# Nanobody substitutions against an actinomycete chitosanase

Target, chitosanase from Actinomycetes: MSQGKKDGVGALGQFIYFDALVMHGPGSDHASFGGIRATARKHASPPSEGGDETEWLNAVLDARVKVVREEAAHDDTSRVDTEQRTFLKARNLDLRTPLVWRTYGDRYEIS

Starting nanobody (numbered sequentially, like the target): EVQLVESGGGLVQAGGFLRLSCELRGSPVSKYIMAWFRQAPGKEREFVAGMRKATFYGEFVKGRFTISRDNAKSTVYLQMSSLKPEDTAIYFCARMISLLYTNLEDGVDYWGRGTQVTVSS

Predicted starting complex, target first:
């Protein structure tokens, strides 16, 4: 079971996780996805633990922005962050409009 | 200016192997998601492999291809093995901003010119 399903996030959240895993790697150090999740947990809880999904995913994106700024890659983050937050603001958590991410996310092996 | 220069394509027998290279000029390769796409004649371009801190592959790859990079050379590679005639295509290197697009190609900000791979039976 993927971390996204373990955390109880929908399709958008699972794709946010996939994008973050590719960008930051699957480790648990501060700059990897595990570190990003740990930082996010200081501010919100995942849905599997009773948290609001939109609040949780915003906390994940906030933590991700901090890591990107430390790596001096902030130009890449502003556009991605804006797109992901647009879906969150609209509460399109299951990606009920075109699901290109679901197609790629469901069909890719991360290693 | 940012440029992507592919090399390593050619003619190879089925079951063979080939390594494609892509040099990213004008930008560090480690900063971006780097990817390979391919387009066979009369078909839509399709994703092959990508990476930044983790790697990911199109389902058709099934362990036959490996993406890697050399940060010092600003180069990304596609190691292809167990090649099949259906792998015949133009292979394009791409620098990607994000995976979060309705059409994955819309996440590409720079394309290479492509390198031809031809797999004979």
């Amino acid at each position: 079971m993927s971390q996204g399903k373990k955390d109880g996030v929908g399709a958008l959240g699972q794709f946010i996780y996939f994008d973050a895993l590719v960008m930051h790697g699957p480790g648990s150090d501060h700059a990897s996805f595990g570190g990003i999740r740990a930082t996010a947990r200081k501010h919100a809880s995942p849905p599997s633990e009773g948290g609001d999904e939109t609040e949780w995913l915003n906390a994940v994106l906030d933590a991700r922005v901090k890591v990107v700024r430390e790596e001096a890659a902030h130009d890449d983050t502003s556009r991605v962050d804006t797109e992901q937050r647009t879906f969150l603001k609209a509460r399109n958590l299951d990606l009920r409009t075109p699901l290109v991410w679901r197609t790629y996310g469901d069909r890719y092996e991360i290693s | 200016e940012v440029q992507l220069v592919e090399s390593g394509g050619g003619l190879v027998q089925a079951g063979g192997f080939l390594r494609l290279s892509c040099e990213l000029r004008g930008s560090p390769v480690s900063k971006y998601i780097m990817a390979w796409f391919r387009q066979a004649p009369g078909k839509e371009r399709e994703f092959v492999a990508g990476m930044r801190k983790a790697t990911f592959y199109g389902e058709f790859v099934k362990g036959r291809f490996t993406i890697s990079r050399d940060n010092a050379k600003s180069t990304v590679y596609l190691q292809m093995s167990s090649l099949k005639p259906e792998d015949t295509a133009i292979y394009f290197c791409a620098r990607m901003i994000s995976l979060l697009y309705t059409n994955l190609e819309d996440g590409v900000d720079y394309w290479g010119r492509g390198t031809q791979v031809t797999v004979s039976s």

All structures and binding effects described here were computed, and none were measured.

## 1. Arg52Asn

The predicted affinity conferred by Arg52Asn, in CDR2, trailed far behind that of the starting design. The arginine had formed a salt bridge with target Glu71, packed against target Met23 and hydrogen-bonded to its backbone. Short, neutral asparagine probably could not replace these interactions, and the candidate could not be placed reliably.

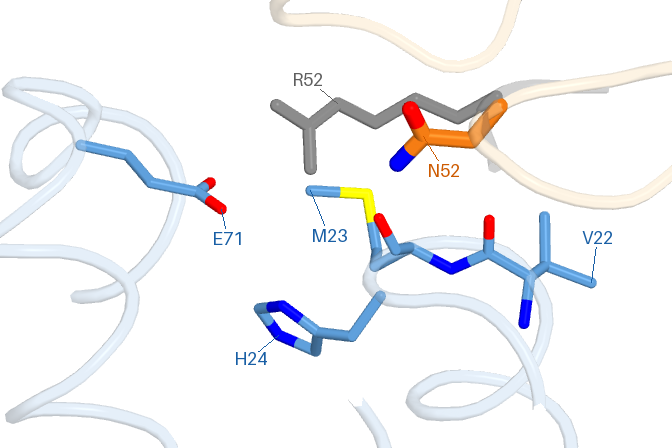
Arg52Asn overlaid on the earlier pose near target Met23 and Glu71, with the old side chain gray, the new one orange and target residues blue. Only one of the repeated predictions is pictured each time, with dashes for its possible hydrogen bonds; only those that persist from model to model count as bonds in the text.

## 2. Gly58Ile

With Gly58Ile in CDR2, binding was expected to be comparable, so the starting design remained the incumbent. Glycine had grazed target Arg107 and Tyr108, and isoleucine only brushed Tyr108, suggesting that the added bulk found little to grip.

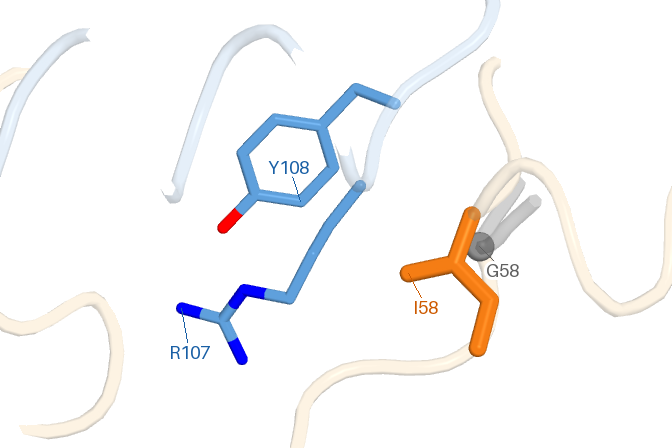
Gly58Ile beside target Arg107 and Tyr108.

## 3. Tyr32Thr and Arg52Glu

Tyr32Thr in CDR1, combined with Arg52Glu, seemed to hurt predicted binding badly. No dependable pose emerged. Tyr32 had only skimmed target Asp76, whereas glutamate at 52 put a negative charge where arginine had paired with target Glu71. Repulsion was a plausible cause, although neither substitution was tested alone.

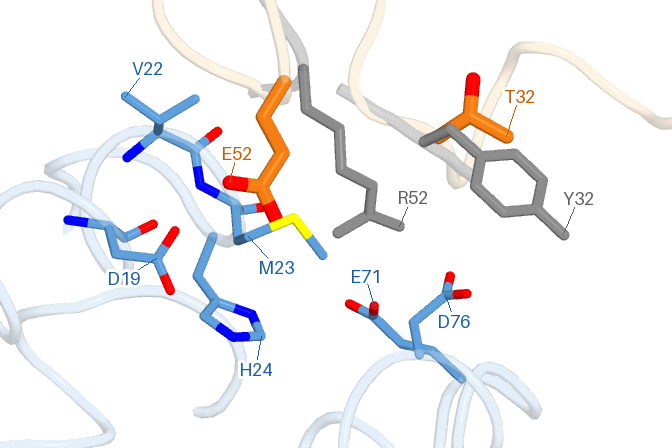
Tyr32Thr and Arg52Glu overlaid on the earlier pose near target Met23, Glu71 and Asp76.

## 4. Lys31Arg and Thr102Ser

Computed affinity following Lys31Arg (CDR1) and Thr102Ser (CDR3) turned out higher, and this candidate became the incumbent. Lys31 had rested against target Ala73, while arginine lightly touched target Ala72 and Arg79. Ser102 lost threonine's packing on target Val100. These contacts did not explain the gain, and neither substitution could be credited separately.

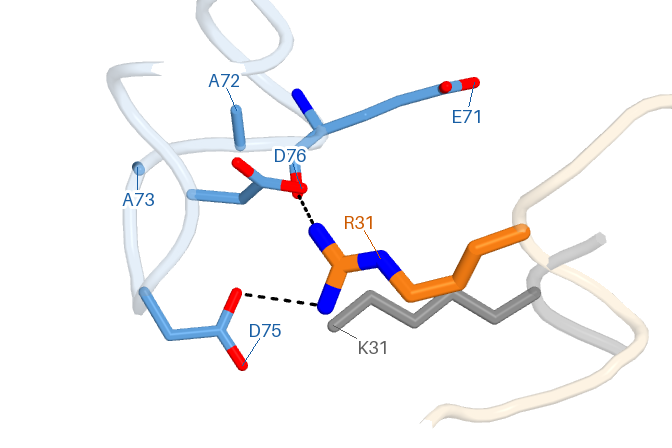
Lys31Arg beside target residues including Ala72, Ala73 and Asp75.

## 5. Arg52Gly

Arg52Gly was predicted to strongly disfavor complex formation, and was dropped. Glycine left no side chain to reach target Met23 or Glu71, which probably explained why the candidate had no credible pose.

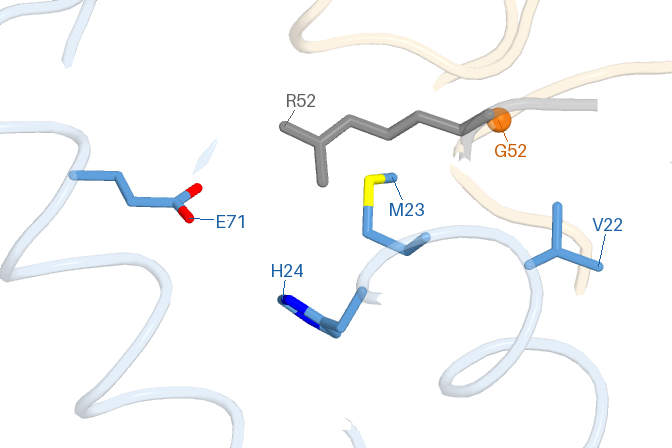
Arg52Gly near target Val22, Met23, His24 and Glu71.

## 6. Lys53Ser

With Lys53Ser in CDR2, the modelled complex seemed much more loosely bound, and the incumbent stood. Lysine had lain against target Met23 and His24, with its backbone hydrogen-bonded to that of target Val22. The serine candidate could not be positioned with confidence, perhaps because lysine's long side chain had helped seat the loop.

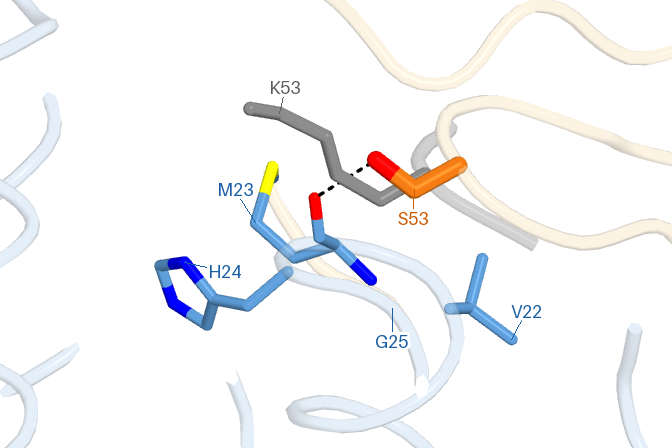
Lys53Ser beside target Val22, Met23, His24 and Gly25.

## 7. Thr55Ser

The predicted affinity conferred by Thr55Ser, in CDR2, exceeded that of the incumbent, and the substitution was kept. Neither the incumbent's threonine nor the serine touched the target consistently. The pose shifted, and binder Leu99 gained packing on target Phe15 while losing a backbone hydrogen bond to target Asp19, so the benefit was probably indirect.

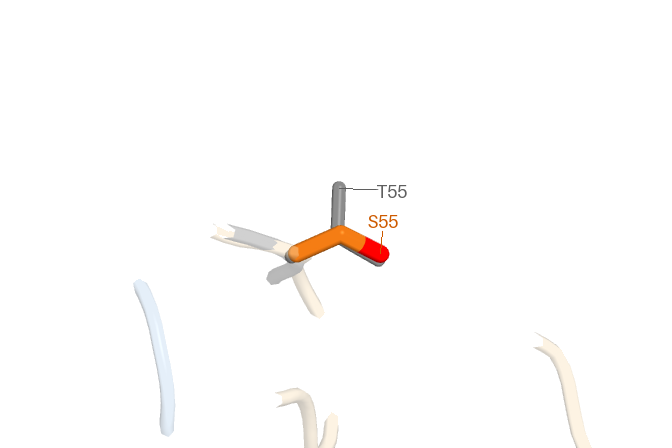
Thr55Ser with the old binder overlaid on the new pose and no target residue close enough to draw.

## 8. Tyr101Phe

Once Tyr101Phe was made in CDR3, binding was expected to be better, giving a new incumbent. Tyrosine had packed against target Trp101 and Tyr108, and phenylalanine met target Trp101 and Ile110. Removing the hydroxyl plausibly suited this hydrophobic strand surface. Binder Tyr32 and Leu100 also gained packing on target Tyr104 and Leu99, respectively, while binder Leu99 left target Phe15.

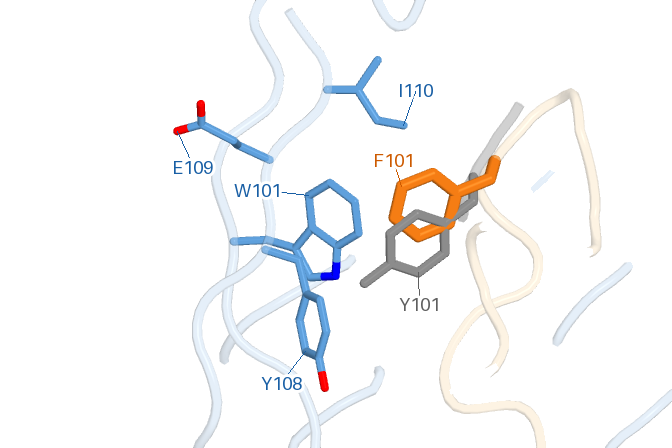
Tyr101Phe against target Trp101, Tyr108 and Ile110.

## 9. Met96Leu

The Met96Leu change in CDR3 seemed to help predicted binding and was carried forward. Neither side chain made lasting target contact, but binder Ile97 gained packing on target Thr103, and binder Leu99 on target Asp19. Leucine may have supported a better-fitting loop shape.

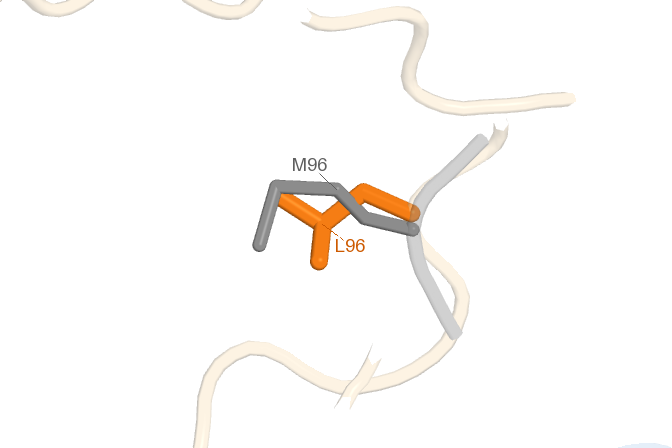
Met96Leu, with no target residue close enough to draw.

## 10. Phe56Leu and Leu100Ile

Computed affinity following Phe56Leu (CDR2) and Leu100Ile (CDR3) turned out essentially unchanged, and the pair was not adopted. Leu56 retained the ring's contacts with target Phe18 and Val22. Ile100 still met target Phe15, Phe87, Leu95 and Trp101, but no longer target Leu99. Despite some lost packing elsewhere, these nonpolar patches appeared to tolerate the paired hydrophobic replacements.

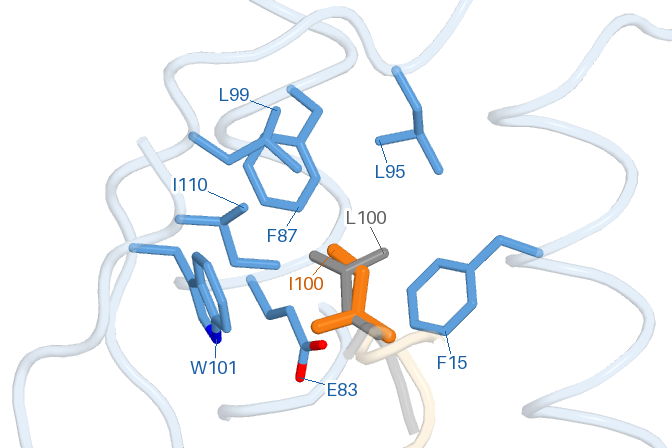
Leu100Ile among target Phe15, Phe87, Leu95, Leu99 and Trp101.

## 11. Arg52Leu

Arg52Leu was predicted to disfavor complex formation, so arginine stayed. Leucine preserved the packing on target Val22 and Met23 but lost the hydrogen bond to the Met23 backbone and the Glu71 salt bridge. The setback was milder than with asparagine or glycine in earlier designs, suggesting that both nonpolar bulk and the charged tip contributed.

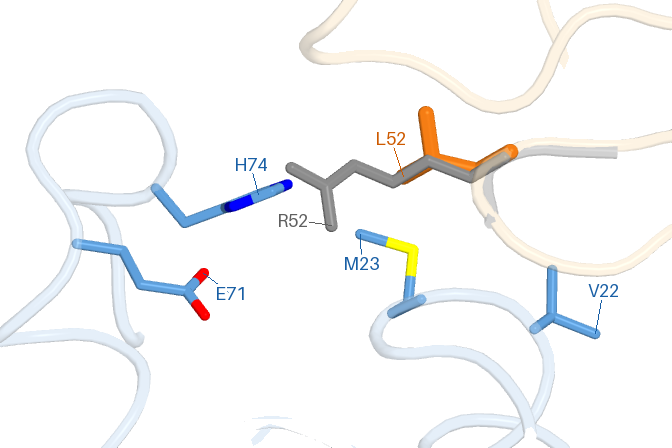
Arg52Leu beside target Val22, Met23 and Glu71.

## 12. Phe101Tyr

With the reversion Phe101Tyr, the modelled complex seemed far more loosely bound, and phenylalanine was retained. The incumbent's ring contacted target Trp101, Tyr108 and Ile110, whereas tyrosine missed Tyr108. As in candidate 8, the hydroxyl appeared unfavorable, though the small contact change hardly explained so large a drop.

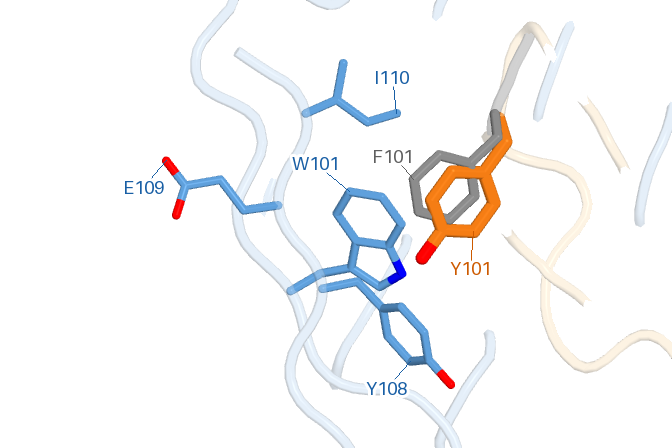
Phe101Tyr against target Trp101, Tyr108 and Ile110.

## 13. Ile97Thr and Phe101Leu

The predicted affinity conferred by Ile97Thr and Phe101Leu, both in CDR3, fell far below that of the incumbent. Ile97 had packed on target Thr103, Tyr104 and Tyr108 and made a backbone hydrogen bond to target Arg79, which threonine merely grazed. The pose shifted, and Leu101 left the strand surface for target Phe15, Phe87 and Leu95, with a backbone hydrogen bond to target Glu83. Either substitution could have caused the decline.

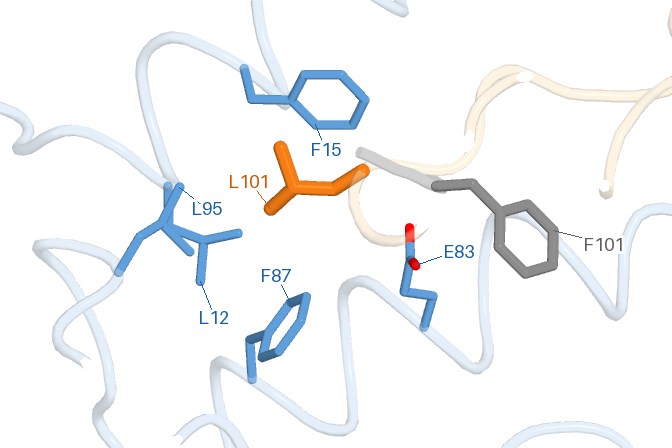
Phe101Leu near target Phe15, Glu83, Phe87 and Leu95, with the old binder overlaid on the new pose.

## 14. Ile33Thr and Ser98Arg

With Ile33Thr (CDR1) and Ser98Arg (CDR3), binding was expected to be much poorer, and both were discarded. Threonine gave up most of isoleucine's packing on target Val22 and Met23. Serine had only brushed target Glu83 and Trp101, while arginine brought positive charge close to target Arg79. In the shifted pose, binder Arg52 lost its salt bridge and hydrogen bond. Lost packing and repulsion may both have contributed.

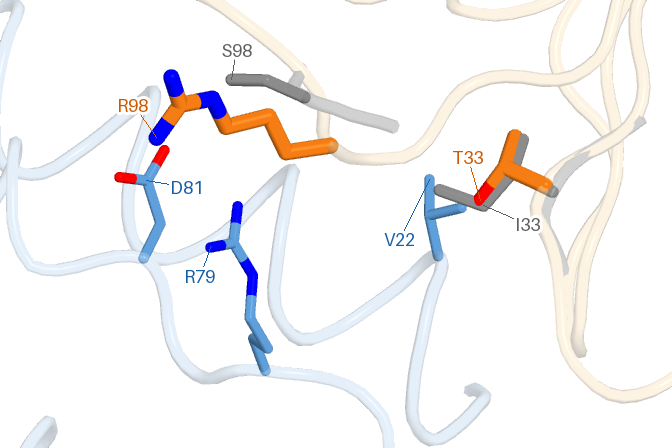
Ile33Thr and Ser98Arg near target Val22, Arg79 and Asp81, with the old binder overlaid on the new pose.

## 15. Ile97Gln

The Ile97Gln change seemed to hurt predicted binding severely and was not kept. Glutamine maintained isoleucine's contacts and added a hydrogen bond to target Asp106, while binder Ala54 lost touch with target Leu21. The contacts gave no clear explanation, but partly burying a polar amide against the target's tyrosines may have been costly.

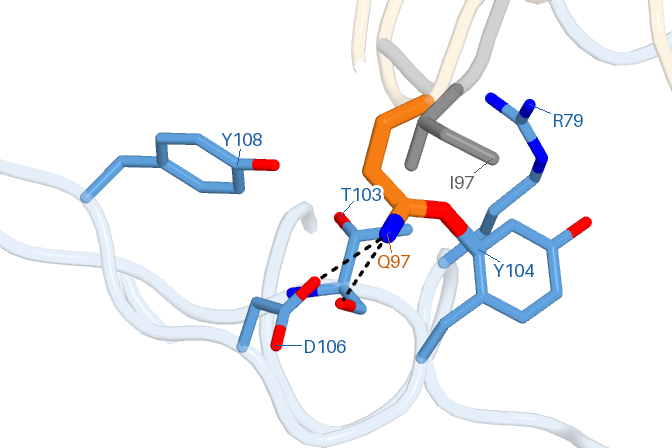
Ile97Gln among target Arg79, Thr103, Tyr104, Asp106 and Tyr108.

## 16. Phe101Ile

Computed affinity following Phe101Ile turned out much lower, leaving the incumbent in place. Like leucine earlier, isoleucine abandoned target Trp101, Tyr108 and Ile110 for target Phe15, Glu83, Phe87 and Leu95. Binder Leu100 also lost contact with target Leu99. Hydrophobicity alone seemed insufficient to hold position 101 on the strands.

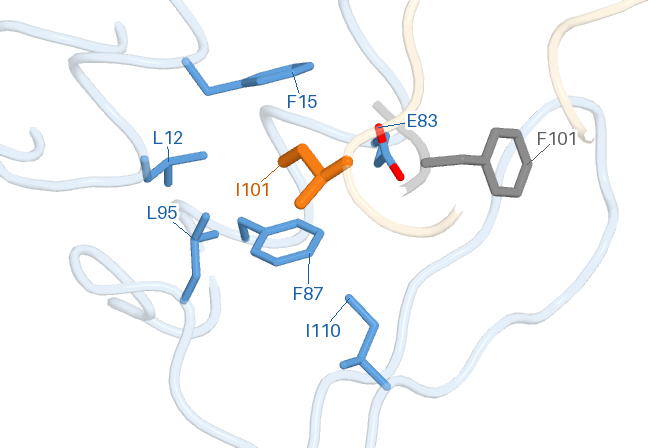
Phe101Ile near target Phe15, Glu83, Phe87 and Leu95, with the old binder overlaid on the new pose.

## Final design and target preferences

The best design was candidate 9, carrying Lys31Arg, Thr55Ser, Met96Leu, Tyr101Phe and Thr102Ser. It was predicted to bind far better than the starting nanobody, with a confidently modelled interface in which Arg31 formed a salt bridge with target Asp75.

Final sequence: EVQLVESGGGLVQAGGFLRLSCELRGSPVSRYIMAWFRQAPGKEREFVAGMRKASFYGEFVKGRFTISRDNAKSTVYLQMSSLKPEDTAIYFCARLISLLFSNLEDGVDYWGRGTQVTVSS

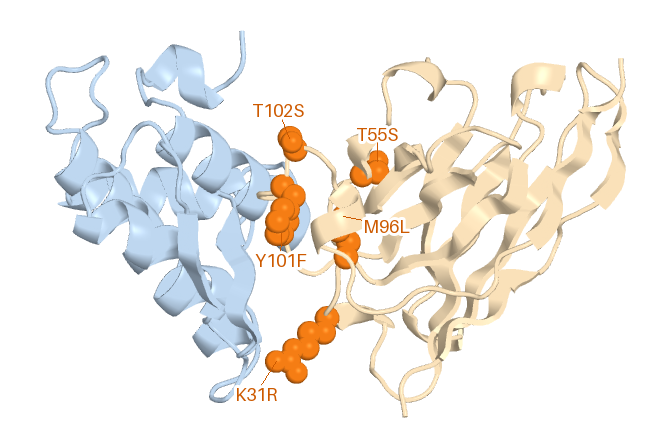
The final complex, with the target pale blue, the binder pale orange and side chains that differ from the start as orange spheres.

The predictions favored a hydrophobic interface secured by a few polar interactions. Around target Val22 and Met23, they preferred arginine at binder position 52, reaching target Glu71, and lysine over serine at 53, with nonpolar support from Ile33 and Phe56. In CDR3, they favored isoleucine at 97 against target Tyr104 and Tyr108, and phenylalanine at 101 against target Trp101, Tyr108 and Ile110. Binder Leu99 and Leu100 supplied further nonpolar packing, around target Phe18 and Phe15 respectively. Ser55 and Leu96 appeared to help indirectly.

The predictions argued against replacing Arg52, putting a polar side chain at 97, or using tyrosine or an aliphatic residue at 101. Less certainly, because the substitutions came together, they disfavored threonine at 33 and a positive charge at 98, near target Arg79.